# Designing a minibinder against a Thermoplasma MoaD-related protein

How does a small helical protein cover exposed aromatic and aliphatic side chains while accommodating the charged residues around them? That is the problem posed by this site on a Thermoplasma protein related to MoaD, which takes part in molybdopterin synthesis.

The target sequence: MRCVQMDVTVKYFAYYRERVGKDSEKIQLDQGKRISDLIDMLMARYPGIFNEKNLFVARNYRYADRGEALSDGDVVAIMPHVSGG

The 92-residue starting binder: PLSEKALKEQINEEIKVFDKIIGFASPKLQKEFEDLKKKVKKGASEDLLREANKLMMDILDEVLSKGSKDQKKAAEKAENEFIKILKKYANQ

Every complex here is a computed model, and every binding outcome is a prediction drawn from such models, not a measurement. Each mutant is compared with the reference, the best design so far, which is initially the starting binder.

1. Binder Arg50, on helix 3, sits near the like charge of target Arg62. What does swapping Arg50 to Gln do? Predicted binding is about the same, and the reference stays. Gln50 hydrogen bonds to the backbone of target Asn60 and rests against Tyr61 and Arg62, so the neighboring positive charges may cost little.

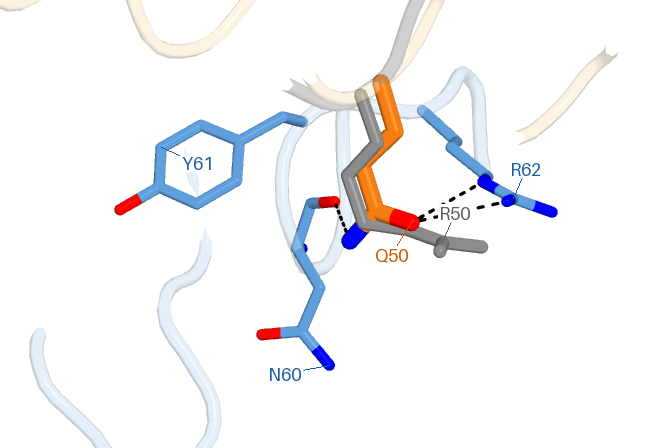
Arg50 to Gln, with the old side chain in gray, the new one in orange, and target Asn60, Tyr61 and Arg62 in blue. Here and below, any dashes link polar atoms that lie close in one sampled model; only those that persist from model to model count as bonds in the text.

2. What about Arg50 to Asp, beside target Arg62, together with Lys54 to Leu, where the lysine lies against target Tyr61? This mutant is predicted to bind more weakly. Asp50 forms a salt bridge with Arg62 and Leu54 still meets Tyr61, but the binder shifts, and its Asp61 trades a salt bridge with target Lys11 for one with Arg17. Neither swap can be blamed alone.

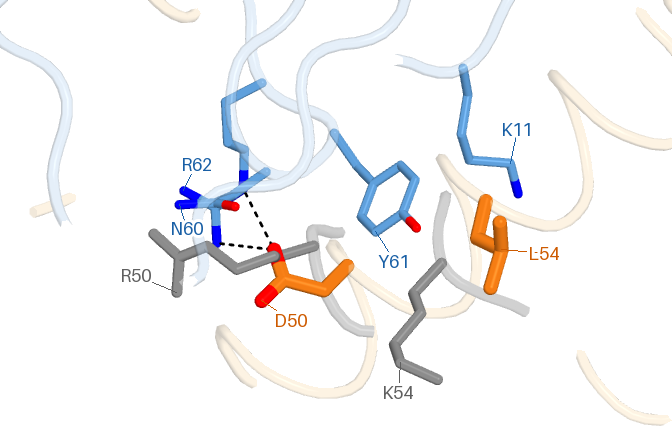
Arg50 to Asp and Lys54 to Leu, with target Lys11, Asn60, Tyr61 and Arg62.

3. How does Lys54 to Leu, at target Tyr61, fare with Ile83 to Leu, which alters helix 4's contact with target Met79? The pair is computed to be strongly unfavorable. The model finds no reliable placement for the binder, leaving no contacts to interpret.

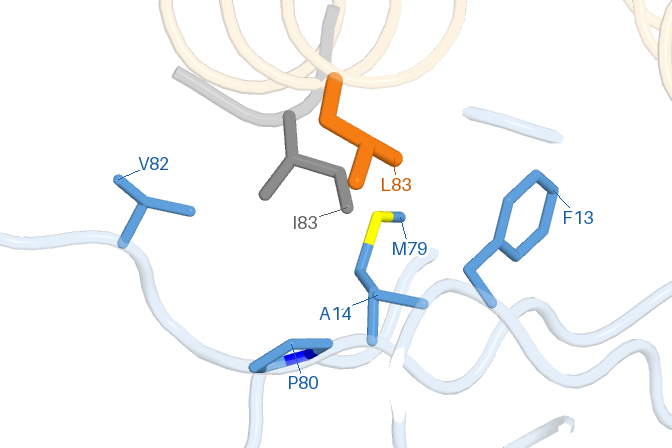
Ile83 to Leu, with target Phe13, Met79, Pro80 and Val82.

4. Binder Glu46 forms a salt bridge with target Arg62. Does Glu46 to Gly matter? Expected binding hardly moves, and Glu46 stays. Glycine makes no lasting target contact, suggesting that the bridge adds little, as is common for charge pairs exposed to water.

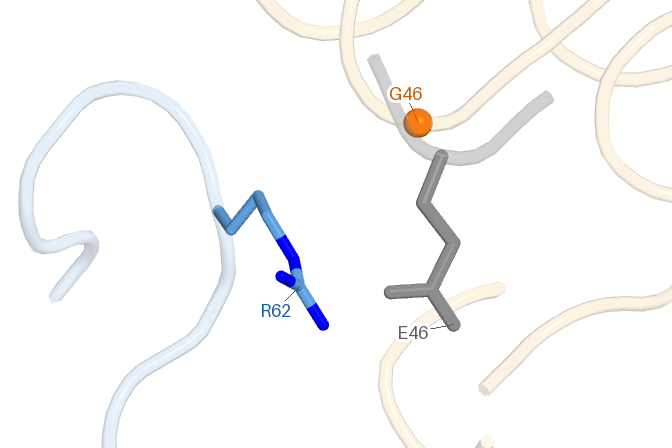
Glu46 to Gly beside target Arg62.

5. What happens with Ile83 to Met, at the contact with target Met79? The mutant is expected to be a weaker binder. Met83 reaches target Pro80 and Val82 as well as Met79, so lost contact is not the explanation. Perhaps the stiffer, branched isoleucine fits better.

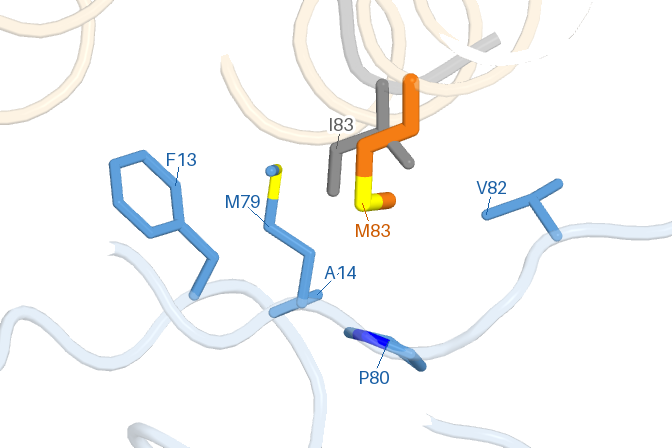
Ile83 to Met, with target Phe13, Met79, Pro80 and Val82.

6. What if Glu46 to Trp replaces the salt bridge partner of target Arg62 with a large ring? The swap is computed to be unfavorable. Trp46 lies against Arg62, while binder Glu79 loses its packing against target Ala14. Since glycine is tolerated here, bulk is a likelier cause than the missing charge.

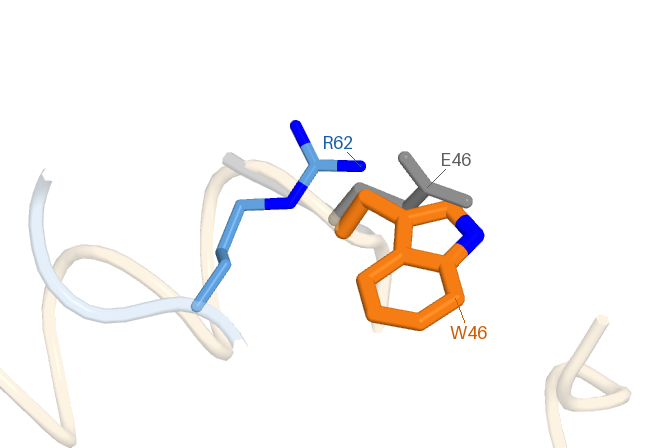
Glu46 to Trp beside target Arg62.

7. Binder Leu60, on helix 3, only grazes target Phe13. What comes of Leu60 to Val? Predicted binding is essentially unchanged, and the reference holds. Val60 has no persistent target contact, while binder Leu49 and Arg50 settle against target Arg62. The original touch probably contributes little.

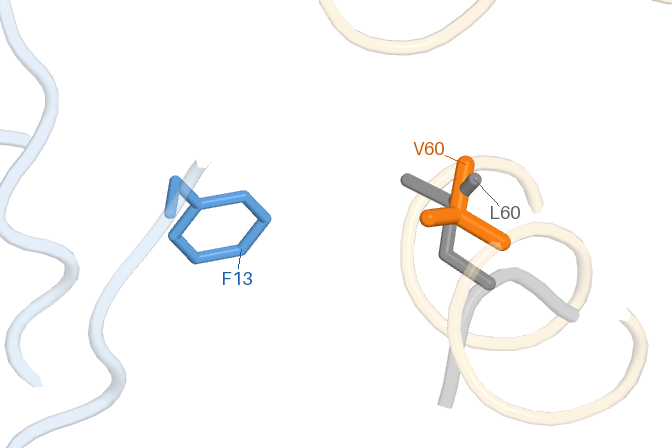
Leu60 to Val near target Phe13.

8. Binder Lys54 rests on target Tyr61, so how does the aromatic swap Lys54 to Phe do? It is predicted to bind far more weakly. Phe54 finds no stable contact, and binder Ala90 loses touch with target Phe56. Lysine's flexible chain and charged tip may suit this spot better than a rigid ring.

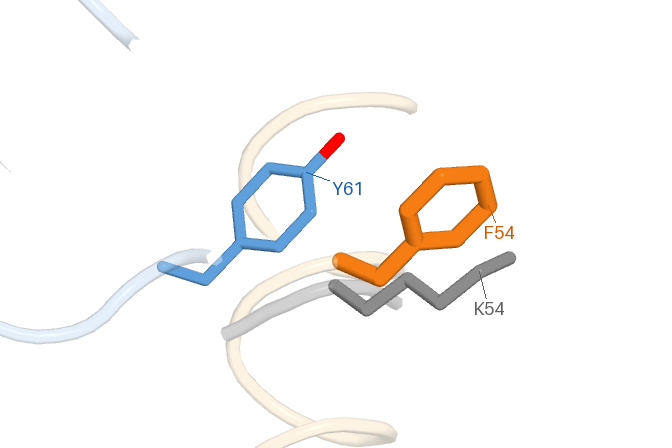
Lys54 to Phe beside target Tyr61.

9. On helix 4, binder Glu76 lies near another acid, target Glu18. What is the effect of Glu76 to Leu? The mutant is expected to be a stronger binder and becomes the reference. Leu76 only brushes target Arg17, so relief of charge repulsion is a more plausible reason than new packing.

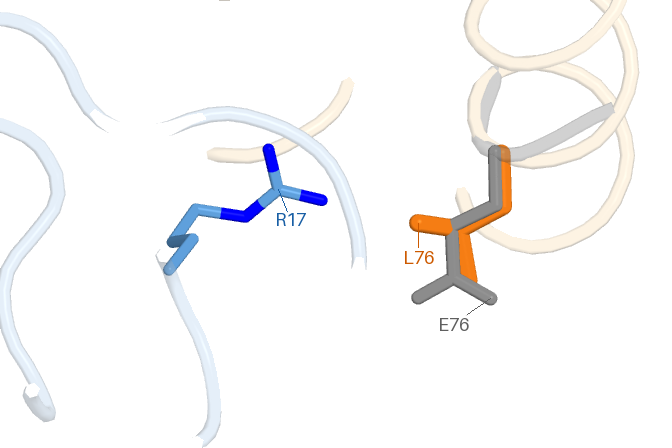
Glu76 to Leu near target Arg17.

10. In this reference, binder Lys87 leans on target His81. What does Lys87 to Gln bring? The mutant is predicted to bind more tightly, and Gln87 is carried forward with Leu76. The glutamine contacts target Phe56, His81 and Val82 and hydrogen bonds to the Val82 backbone. Lysine makes similar contacts in the starting model, so the neutral amide may simply be easier to bury.

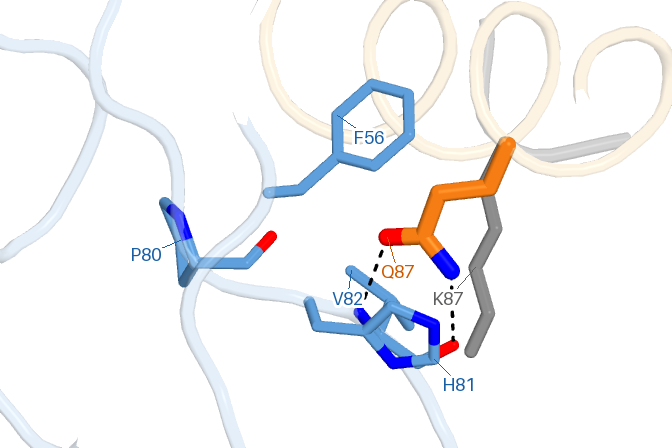
Lys87 to Gln, with target Phe56, Pro80, His81 and Val82.

11. Do Tyr89 to Phe and Asn91 to Ser, at two binder positions without regular target contact, make a difference? Computed binding stays level, and neither is kept. The new side chains do not engage the target either, which likely explains the result.

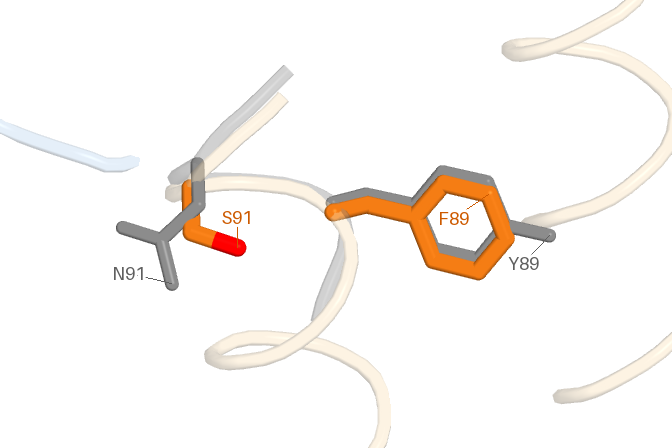
Tyr89 to Phe and Asn91 to Ser, with no target residue near enough to draw.

12. Binder Lys84 sits against target Val82. What follows from Lys84 to Ala? The swap is computed to be roughly neutral, leaving the reference as it is. Ala84 just skims Val82, so the long side chain seems dispensable.

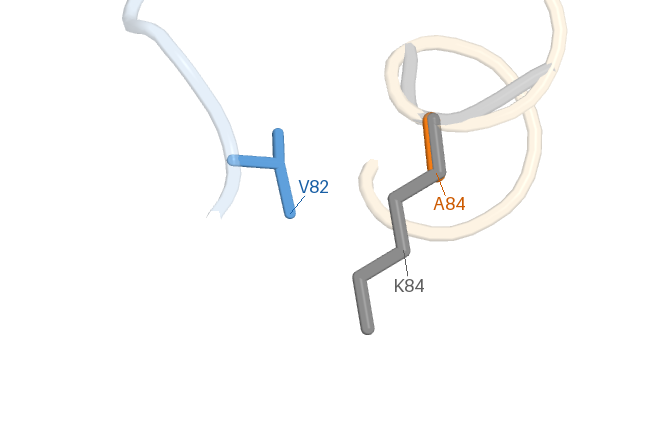
Lys84 to Ala beside target Val82.

13. What if Lys84 to Ala, at target Val82, comes with Gln10 to Glu, at a helix 1 position with no consistent target contact? This pair is predicted to bind more tightly, and both swaps join the reference. Ala84 packs against Val82, and Glu10 lightly touches target Arg62. Because Ala84 alone changes little, the gain likely comes from Glu10 or the combination, perhaps through attraction to the arginine.

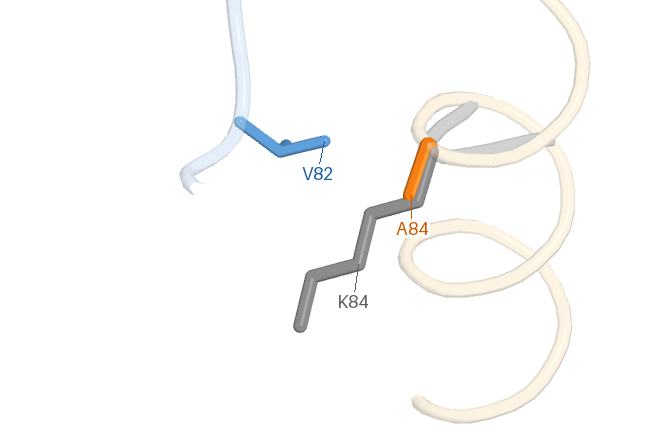
Lys84 to Ala in the double mutant, beside target Val82.

14. Binder Leu86 covers target Phe56 and Met79, while binder Ala90 meets Phe56 and Tyr63. How do Leu86 to Arg and Ala90 to Pro fare? The mutant is expected to be a much weaker binder. Arg86 keeps only Phe56, and Pro90 comes away from the target. A charge on a greasy patch, proline's backbone constraint, or both could be responsible.

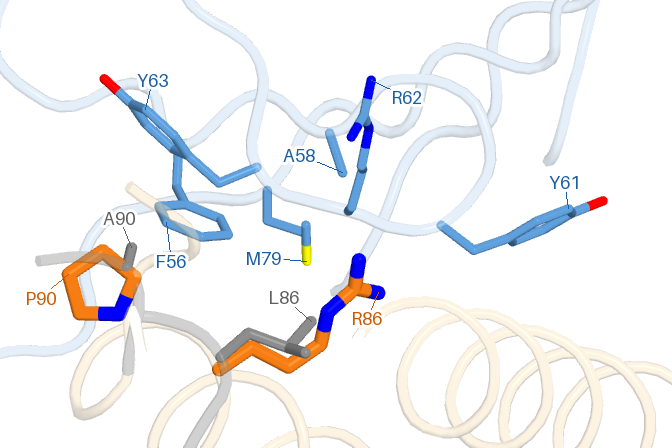
Leu86 to Arg and Ala90 to Pro, with target Phe56, Tyr63 and Met79.

15. Binder Asn53 packs against target Tyr61 and hydrogen bonds to its backbone, and binder Ile83 now touches target Met79 and Val82. What of Asn53 to Asp with Ile83 to Trp? Together they are computed to be highly unfavorable. Asp53 leaves Tyr61 for a salt bridge with target Arg62, which loses its contacts with binder Glu46 and Arg50. Trp83 meets target Phe13 and Met79, while binder Leu86 loses Met79. Either the missing hydrogen bond or crowding by tryptophan could contribute.

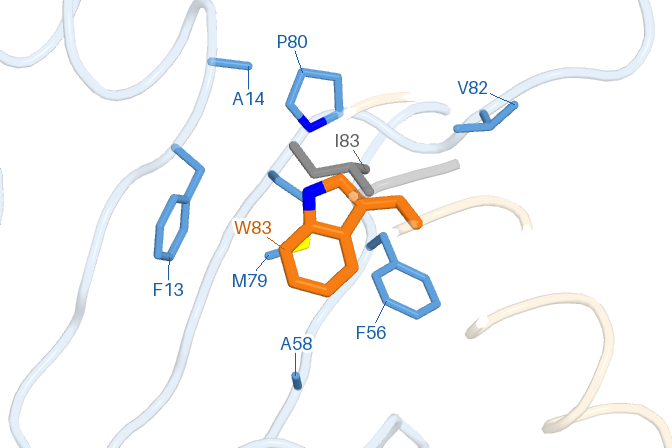
Ile83 to Trp, with target Phe13, Phe56, Met79 and Val82.

16. Binder Lys54 contacts target Tyr61, and binder Asp61 forms a salt bridge with target Lys11. What do Lys54 to Phe and Asp61 to Phe do together? Far weaker binding is predicted. Phe54 does reach Tyr61 this time, while binder Phe61 loses the bridge and scarcely meets target Phe13 and Arg17. Phe54 alone is already very costly in an earlier reference, so the bridge's share is unclear.

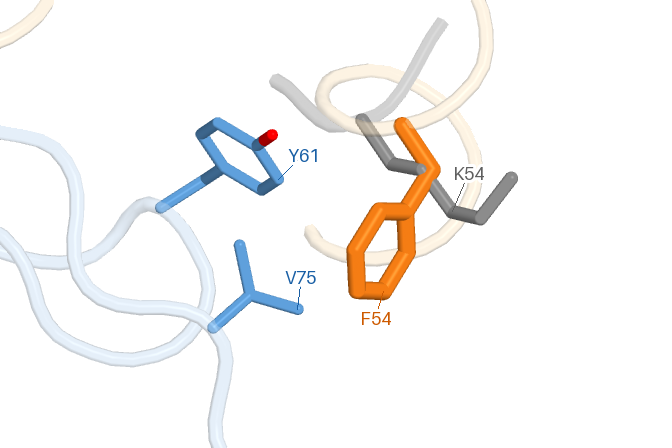
Lys54 to Phe, with target Tyr61 and Val75.

17. Binder Arg50 now hydrogen bonds to the backbone of target Asn60 and lies along Arg62. What does the charge reversal Arg50 to Glu do? The mutant is predicted to bind more weakly. Glu50 contacts target Tyr61 and forms a salt bridge with Arg62, but the backbone bond disappears, as does binder Leu49's contact with Arg62. Those losses may outweigh the new charge pair.

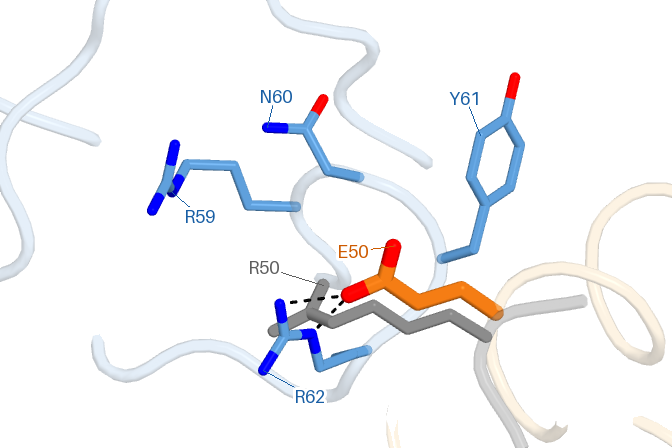
Arg50 to Glu, with target Arg59, Asn60, Tyr61 and Arg62.

The best design is mutant 13, which carries Gln10 to Glu, Glu76 to Leu, Lys84 to Ala and Lys87 to Gln. It is expected to be a far stronger binder than the starting design, and its interface is modeled with confidence.

The final sequence: PLSEKALKEEINEEIKVFDKIIGFASPKLQKEFEDLKKKVKKGASEDLLREANKLMMDILDEVLSKGSKDQKKAALKAENEFIAILQKYANQ

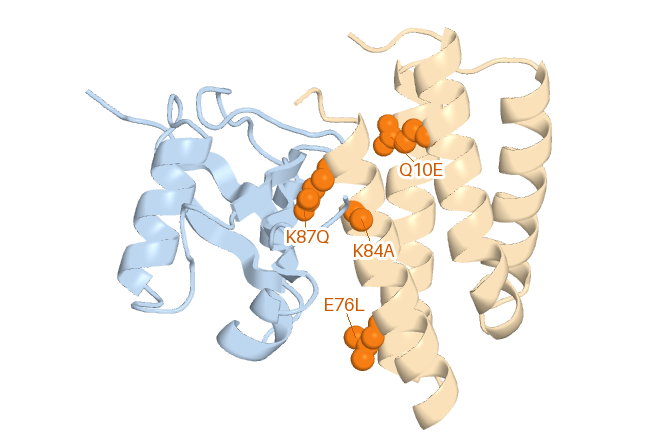
The final complex, with the target in pale blue, the binder in pale orange and the side chains that differ from the start as orange spheres.

So what does this target want? The predictions favor two helices spanning its hydrophobic surface. On helix 4 and just beyond, they favor Ile83, Leu86 and a small Ala90 over the patch formed by target Phe56, Tyr63, Met79 and Val82, with a neutral Gln87 bonding to the Val82 backbone. Alanine suffices at binder position 84, and leucine is preferred to an acid at 76, near target Glu18.

On helix 3, the favored design surrounds target Tyr61 with Asn53, a flexible Lys54 and Met57. Binder Asp61 and Glu79 pair with target Lys11 and Arg17, respectively, although of these five binder residues only Lys54 is tested alone. An acid at binder position 10 appears helpful alongside Ala84.

The predictions disfavor tryptophan at binder position 46, phenylalanine at 54, methionine at 83, and the combination of Arg86 with Pro90. They also argue against chasing target Arg62 with acids at binder positions 50 or 53: each such mutant gains a salt bridge, yet each is predicted to bind more weakly.